A binder for this site on a Flavobacteriales thioesterase has to meet several kinds of chemistry at once. A strand edge offers backbone hydrogen bonds, the helix beside it mixes nonpolar side chains with polar and basic ones, and an acidic loop leads into the strand.

Target sequence: MSFVYHANYVKYFEMGRISWLRNLGFSYKEMEEQGILLPVIELKINFRQSARFDDELTLLTKLIKKPSYTIEFKYEIFKKEEIITFGYTKLIFIKSSNNKPIRCPLNILEAINLEP

The starting design, a 68-residue minibinder: MELDLEGFEKIEVDGETYYWNPKNPGFVLEPVRDEDGNPAIKIILLPDESLRDKEAVRKRLERIRARQ

Co-folded model of the target and the binder:
């Protein structure tokens, strides 16, 4: 039963980084349509407290450092003021036409540099 | 902030917009801001994944909000 919630956290992390990218003005879907893939190559999750039905959770998604060939996010999930789960993903930018790594697109890097 | 997630539908409750996927119905999402103004996502866990009826989900959300 708790394992069903564990798999759901991976989905929440994905939604968090899609939202994060959207806040910078970029669509993950449009990026893929333009031939840039962003697969997950590393995932870490630490479960501290279980969640129950009707719980209201808050997901924070934050960039760890300036992207290069990879982009790294940390995730914190809160129930009220208590952290119940935290996680990490590393994703890699891939050009779909040849499956080779590429650097983070310049327009994304420029948008990140405008963030305080 | 608007989430543009494939397969998610909007549900309005008292001026708040929630996002719900009928093909994956065990939760709803609400984009929010944290205390520092940073983007965040509120996730509300729904009971019983058989809540595949949008109106049932809306009524559940109304009850959850009323408890707050």
């Amino acid at each position: 039963m708790s394992f069903v919630y564990h798999a759901n956290y991976v989905k929440y992390f994905e939604m968090g980084r899609i939202s994060w990218l959207r806040n910078l003005g970029f669509s993950y879907k449009e990026m893929e349509e333009q031939g840039i893939l962003l697969p997950v190559i590393e995932l870490k999750i630490n479960f501290r407290q279980s969640a129950r039905f009707d719980d209201e959770l808050t997901l924070l998604t934050k960039l760890i450092k300036k992207p290069s060939y990879t982009i790294e996010f940390k995730y914190e999930i809160f129930k009220k003021e208590e952290i119940i789960t935290f996680g990490y993903t590393k994703l890699i930018f891939i050009k779909s036409s040849n499956n080779k790594p590429i650097r983070c697109p310049l327009n994304i890097l420029e948008a990140i540099n405008l963030e305080p | 902030m608007e989430l543009d997630l494939e397969g998610f539908e909007k549900i309005e409750v008292d001026g708040e917009t929630y996002y719900w996927n009928p093909k994956n119905p065990g939760f709803v999402l609400e984009p929010v801001r944290d205390e520092d103004g940073n983007p965040a996502i509120k996730i509300i866990l729904l009971p019983d994944e058989s809540l595949r009826d949008k109106e049932a989900v809306r009524k559940r959300l109304e009850r959850i909000r009323a408890r707050q």

All structures and changes in binding described here are computed, and none has been measured in an experiment.

At the start, the binder's fourth strand pairs with the target's strand edge. Along it, binder I41, I43 and L45 face a largely nonpolar surface around target Y12, M15 and L57, while binder K42 and I44 lie against target E56. The binder's helix reaches target D54 in the acidic loop.

Step 1 combines I41->Y and L46->E. Binder I41 rests on target M15 and S19 and shares a backbone hydrogen bond with target L59, while binder L46, in a loop, only grazes target F53. The calculation strongly disfavors the pair. It finds no reliable placement for the variant, so there are no new contacts to interpret. Tyrosine may be too bulky between helix and strand, but the glutamate could also be responsible.

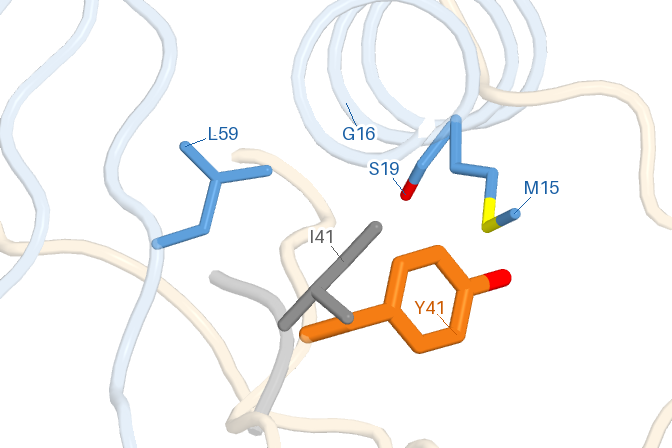
I41->Y, with the variant laid onto the earlier pose, showing the old side chain in gray, the new one in orange and target M15, G16, S19 and L59 in blue. The close-ups each come from a single predicted structure, whose polar contacts are dashed; some don't hold up in repeat predictions, and the text doesn't count them.

Step 2 tries K42->R on the fourth strand, where the lysine lies against target E56 and forms a salt bridge with it. The mutation is disfavored. Arginine keeps both the packing and the salt bridge, so the contacts do not explain the difference.

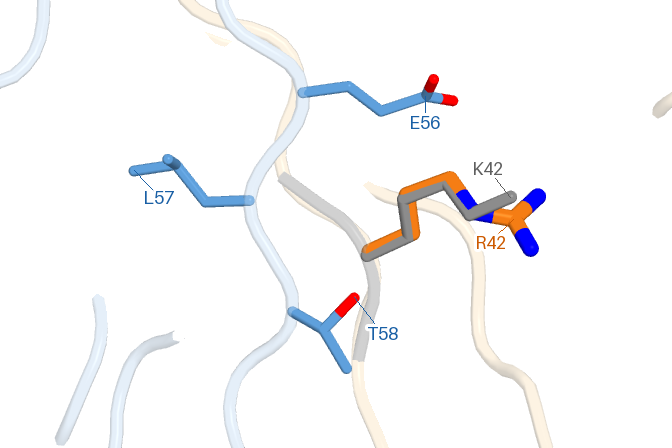
K42->R beside target E56, L57 and T58.

Step 3 makes A40->E, at a fourth-strand alanine that just brushes target T58, L59 and L60. The calculation disfavors it. The glutamate lies against target T58 and L60, but binder E30 now sits close to target E56. Repulsion between these acids may outweigh the added packing.

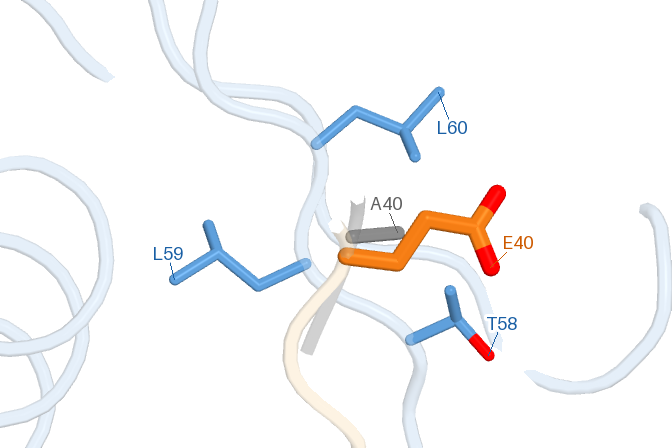
A40->E with target T58, L59 and L60.

Step 4 is I41->L, replacing the isoleucine that rests on target M15 and S19. This mutation is favored and gives the best design so far. Leucine retains those contacts and the backbone hydrogen bond to target L59, and now packs against L59 too. The two side chains are the same size, so the likely advantage is shape: branching one carbon farther from the backbone seems to suit the space between helix and strand.

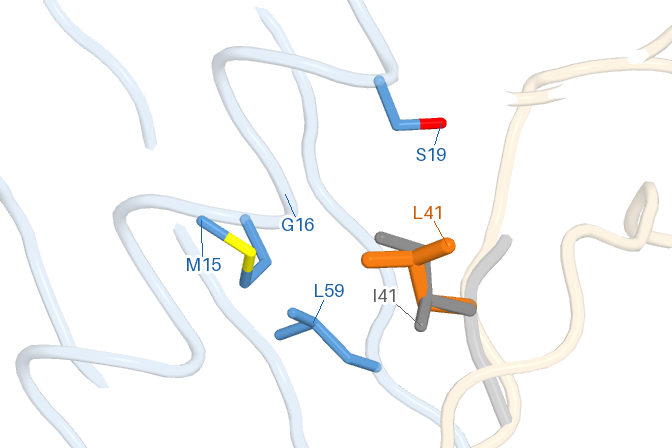
I41->L among target M15, G16, S19 and L59.

Step 5 adds L46->I and R60->Y to the design carrying L41. Binder L46 hardly reaches target F53, whereas binder R60, on the helix, forms a salt bridge with target D54. The combination is disfavored. Isoleucine remains peripheral, and tyrosine offers D54 a hydrogen bond in place of the salt bridge. Nearby packing also shifts, with binder I64 leaving target D54 and binder L45 trading target Y12 for F53. Losing the charge pair is a plausible cause, though the two mutations cannot be separated.

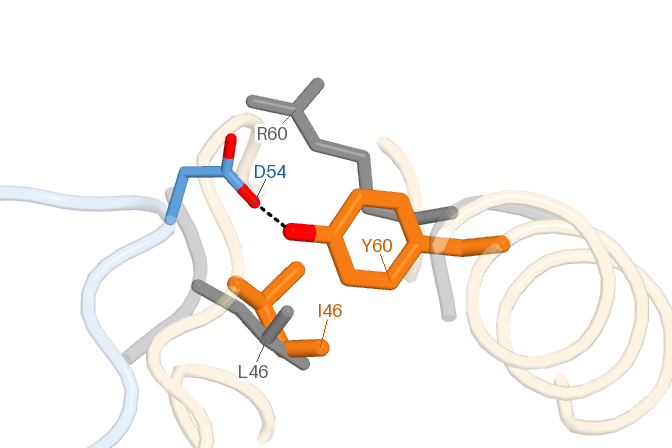
R60->Y and L46->I, shown with target D54.

Step 6 pairs L41->F with I43->L. Binder L41 contacts target M15, S19 and L59, and binder I43, on the same face of the strand, contacts target Y12 and L59. The calculation disfavors the result. Phenylalanine additionally reaches target G16, but the new leucine loses target L59, and binder L29 comes away from target M15. Both backbone pairings survive, which suggests a problem of side-chain fit.

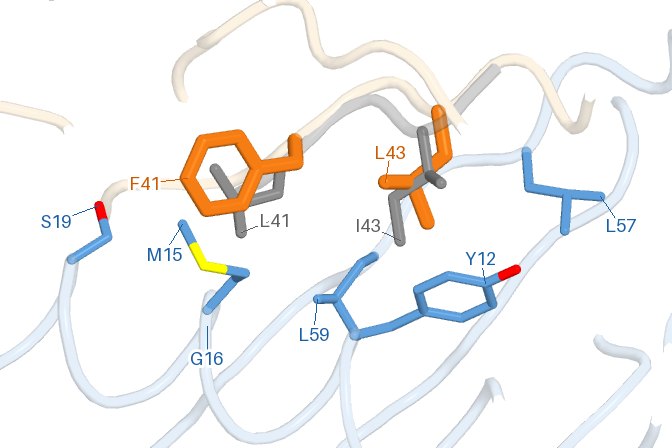
L41->F and I43->L against target Y12, M15, G16, S19, L57 and L59.

Step 7 introduces L41->H and I44->R. The leucine sits among target M15, S19 and L59, and the isoleucine, on the strand's opposite face, touches target E56. This variant is strongly disfavored. Histidine hydrogen-bonds to target S19 but stops packing against L59. Arginine gains a salt bridge to target E56 and a hydrogen bond to the backbone of target D54, while binder E30 draws close to E56. The new polar bonds may not repay that repulsion and the cost of putting histidine in a nonpolar space.

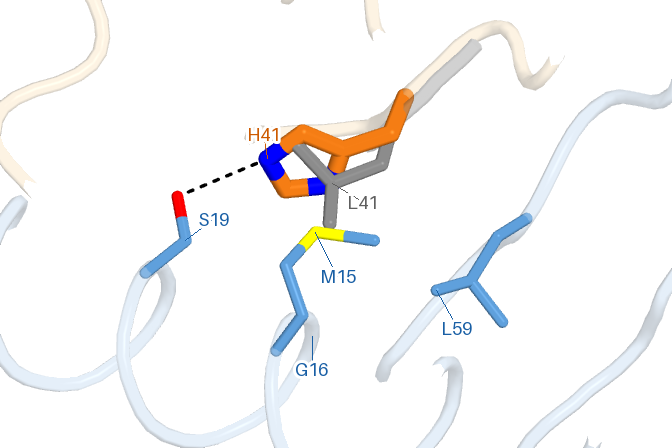
L41->H with target M15, G16, S19 and L59.

Step 8 brings together F27->E and A40->G. Binder F27, on the third strand, leans on target Y12, and binder A40 skims the target's strand. The calculation disfavors them by a wide margin. Glutamate still touches Y12 and adds a salt bridge to target K11, while glycine makes little contact. An ion pair may be a poor exchange for aromatic cover over Y12, and glycine's flexibility could loosen the pairing strand.

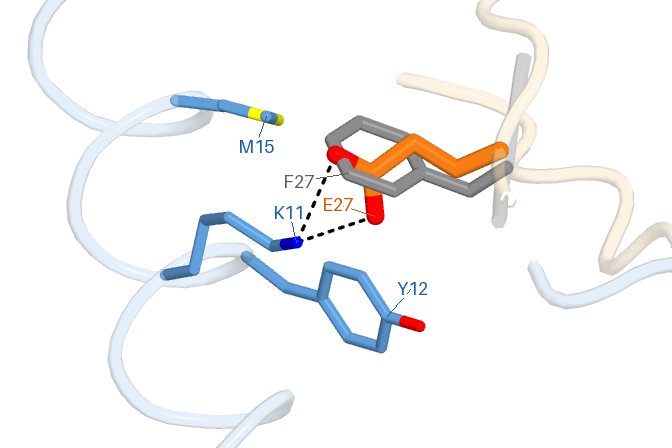
F27->E near target K11, Y12 and M15.

Step 9 applies L41->F and K42->A, replacing the leucine against target M15, S19 and L59 and the lysine paired with target E56. The pair is heavily disfavored, and no dependable bound arrangement emerges. Phenylalanine did allow one in step 6, so removing the salt bridge may compound an awkward fit at position 41.

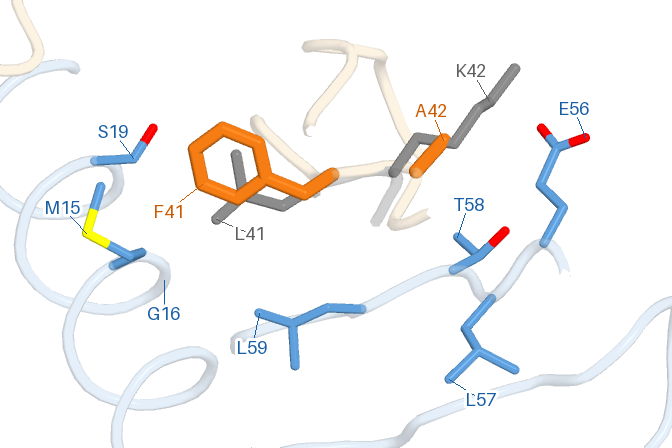
L41->F and K42->A with target M15, G16, S19 and E56 through L59.

Step 10 makes M1->N and L45->H. Binder M1 lies on target R22 and N23. Binder L45, at the end of the fourth strand, touches target V4, Y12, A51, R52 and L57 and pairs with the backbone of D54 and D55. The calculation favors this variant, and both mutations join L41 in the best design so far. Histidine hydrogen-bonds to target Y12, packs against V4, N8 and F53, and keeps the backbone bond to D54. The asparagine has no lasting contact, while binder E6 gains a salt bridge to target K29. A ring that both packs and hydrogen-bonds plausibly suits this partly polar corner, though either mutation could contribute.

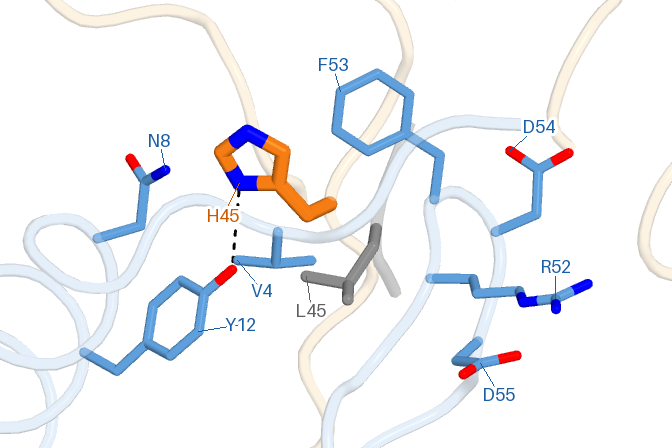
L45->H surrounded by target V4, N8, Y12 and R52 through D55.

Step 11 tests L29->K and I64->V. Binder L29, on the third strand, covers target M15, and binder I64, on the helix, touches target D54. Together the mutations are strongly disfavored. Valine keeps its contact, but lysine leaves M15 for a salt bridge with target E56, and binder F27 loses target Y12. Disruption of the nonpolar cover over the target's helix is the likely cost.

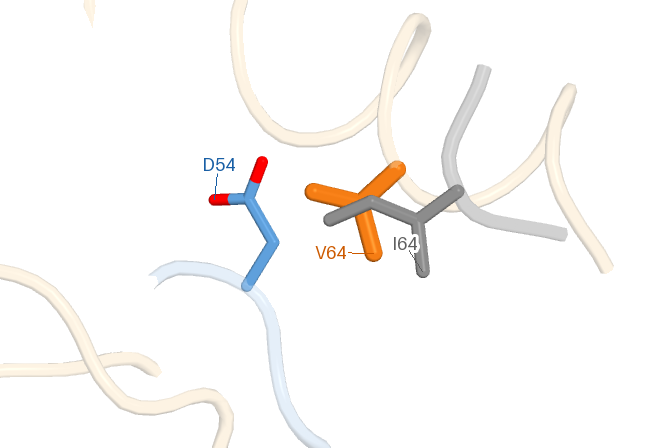
I64->V next to target D54.

Step 12 combines L41->Y with the reversion H45->L. Binder L41 is packed on target M15, S19 and L59, and binder H45 holds the hydrogen bond to target Y12. The calculation sharply disfavors the change. Tyrosine keeps those packing partners and adds a hydrogen bond to target S19, while the leucine at 45 packs on Y12 without bonding to it. Crowding at 41 and the lost bond at 45 may both matter.

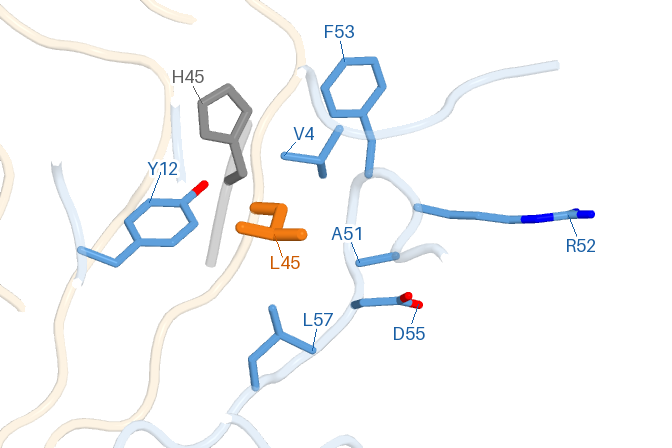
H45->L with target V4, Y12, A51, R52, F53, D55 and L57.

Step 13 is R60->K, at the helix arginine that forms a salt bridge with target D54. Lysine is disfavored. The salt bridge persists, so the contacts give no explanation, although arginine's broader charged group may engage the carboxylate better.

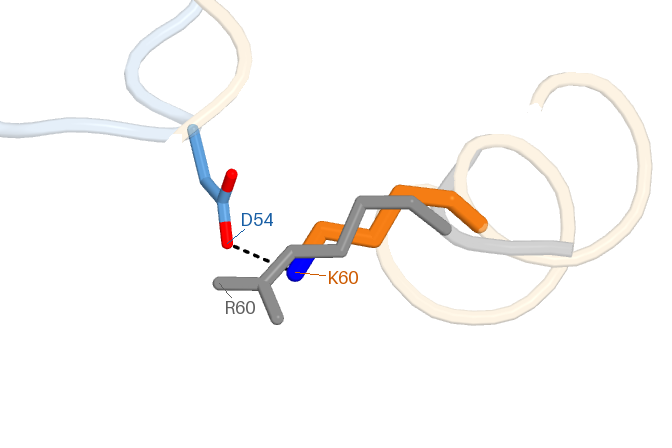
R60->K facing target D54.

Step 14 changes the binder's N-terminal loop with L5->K and F8->L. Binder L5 touches target I18, and binder F8 touches target M15. The pair is favored by the calculation and is carried into the best design so far. Leucine keeps the M15 contact, while lysine lands near the like-charged target R22. Around them, binder E2 forms a salt bridge with R22, and binder E6 gives up its salt bridge to target K29 and settles against target I18 and R22. The predicted gain may therefore come from a rearranged loop more than from the lysine's own contacts.

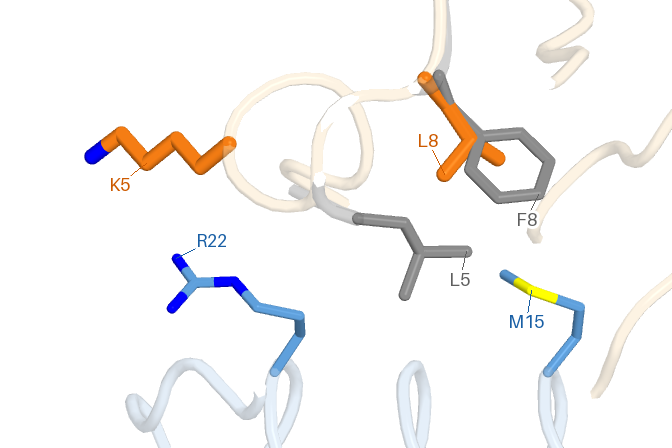
L5->K and F8->L near target M15 and R22, with the old binder laid onto the new pose.

Step 15 tries H45->L with L46->T. Binder H45 contacts target V4, N8, Y12 and F53 and hydrogen-bonds to Y12, while binder L46 only skirts target F53 and D54. The calculation disfavors this combination. Leucine packs on target Y12 and L57 without the side-chain hydrogen bond, and binder I44 loses target D54. Threonine stays at the margin, making the loss of histidine the likelier cause.

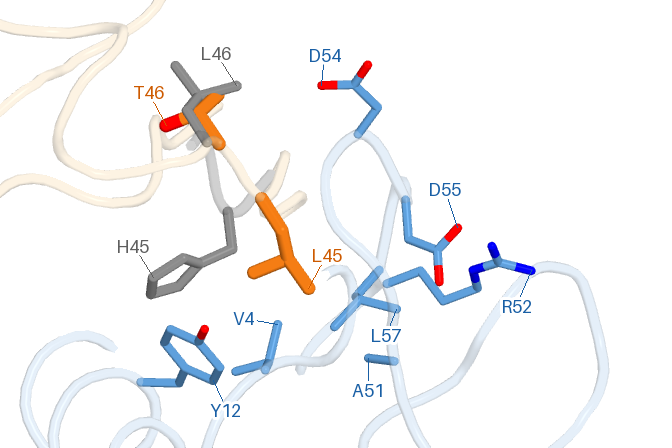
H45->L and L46->T with target V4, Y12, A51, R52, D54, D55 and L57.

Step 16 repeats L41->Y and H45->L, now with the altered N-terminal loop. As before, binder L41 rests on target M15, S19 and L59, and binder H45 bonds to target Y12. The variant is strongly disfavored, and this time cannot be placed on the target with confidence. Poor tolerance of a ring at 41 would fit this and the earlier results, though no step tests one alone.

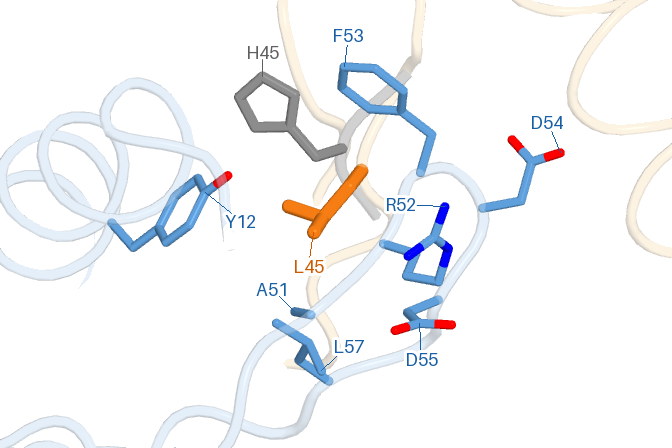
H45->L beside target Y12, A51 through D55, and L57.

The best design overall comes from step 14. It carries M1->N, L5->K, F8->L, I41->L and L45->H, has a confidently predicted interface, and is strongly favored over the start.

Final sequence: NELDKEGLEKIEVDGETYYWNPKNPGFVLEPVRDEDGNPALKIIHLPDESLRDKEAVRKRLERIRARQ

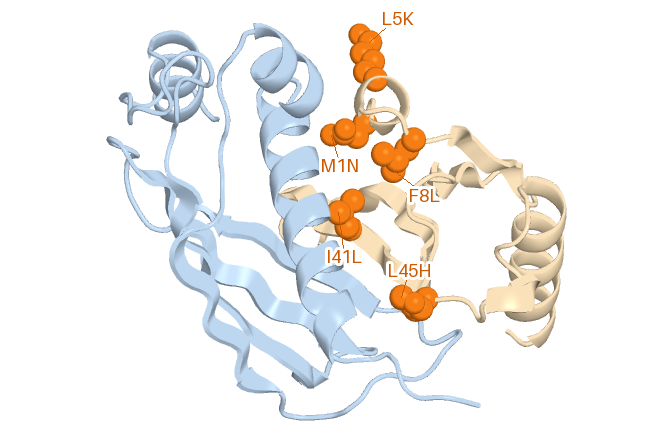
The whole final complex, with the target in pale blue, the binder in pale orange and the side chains that differ from the start as orange spheres.

For this target, the predictions favor a strand whose positions 41, 43 and 45 pair with the backbone of target L59, L57 and D54. Leucine at binder position 41 is the one gain traced to a single mutation. With less direct support, the calculation prefers isoleucine at 43, histidine at 45 to bond with target Y12, and nonpolar binder F27 and L29 over target Y12 and M15. At the acidic loop, it favors binder K42 opposite target E56 and binder R60 opposite target D54, and even charge-preserving swaps lower predicted binding. Acidic residues in the binder's N-terminal loop appear to suit target R22.

The predictions argue against glutamate at binder position 40 and, from paired mutations only, against rings at 41 and charges at 27 or 29. Several disfavored variants gain a salt bridge or hydrogen bond, so a new polar contact is not expected to help if it costs nonpolar fit against the target's helix and strand.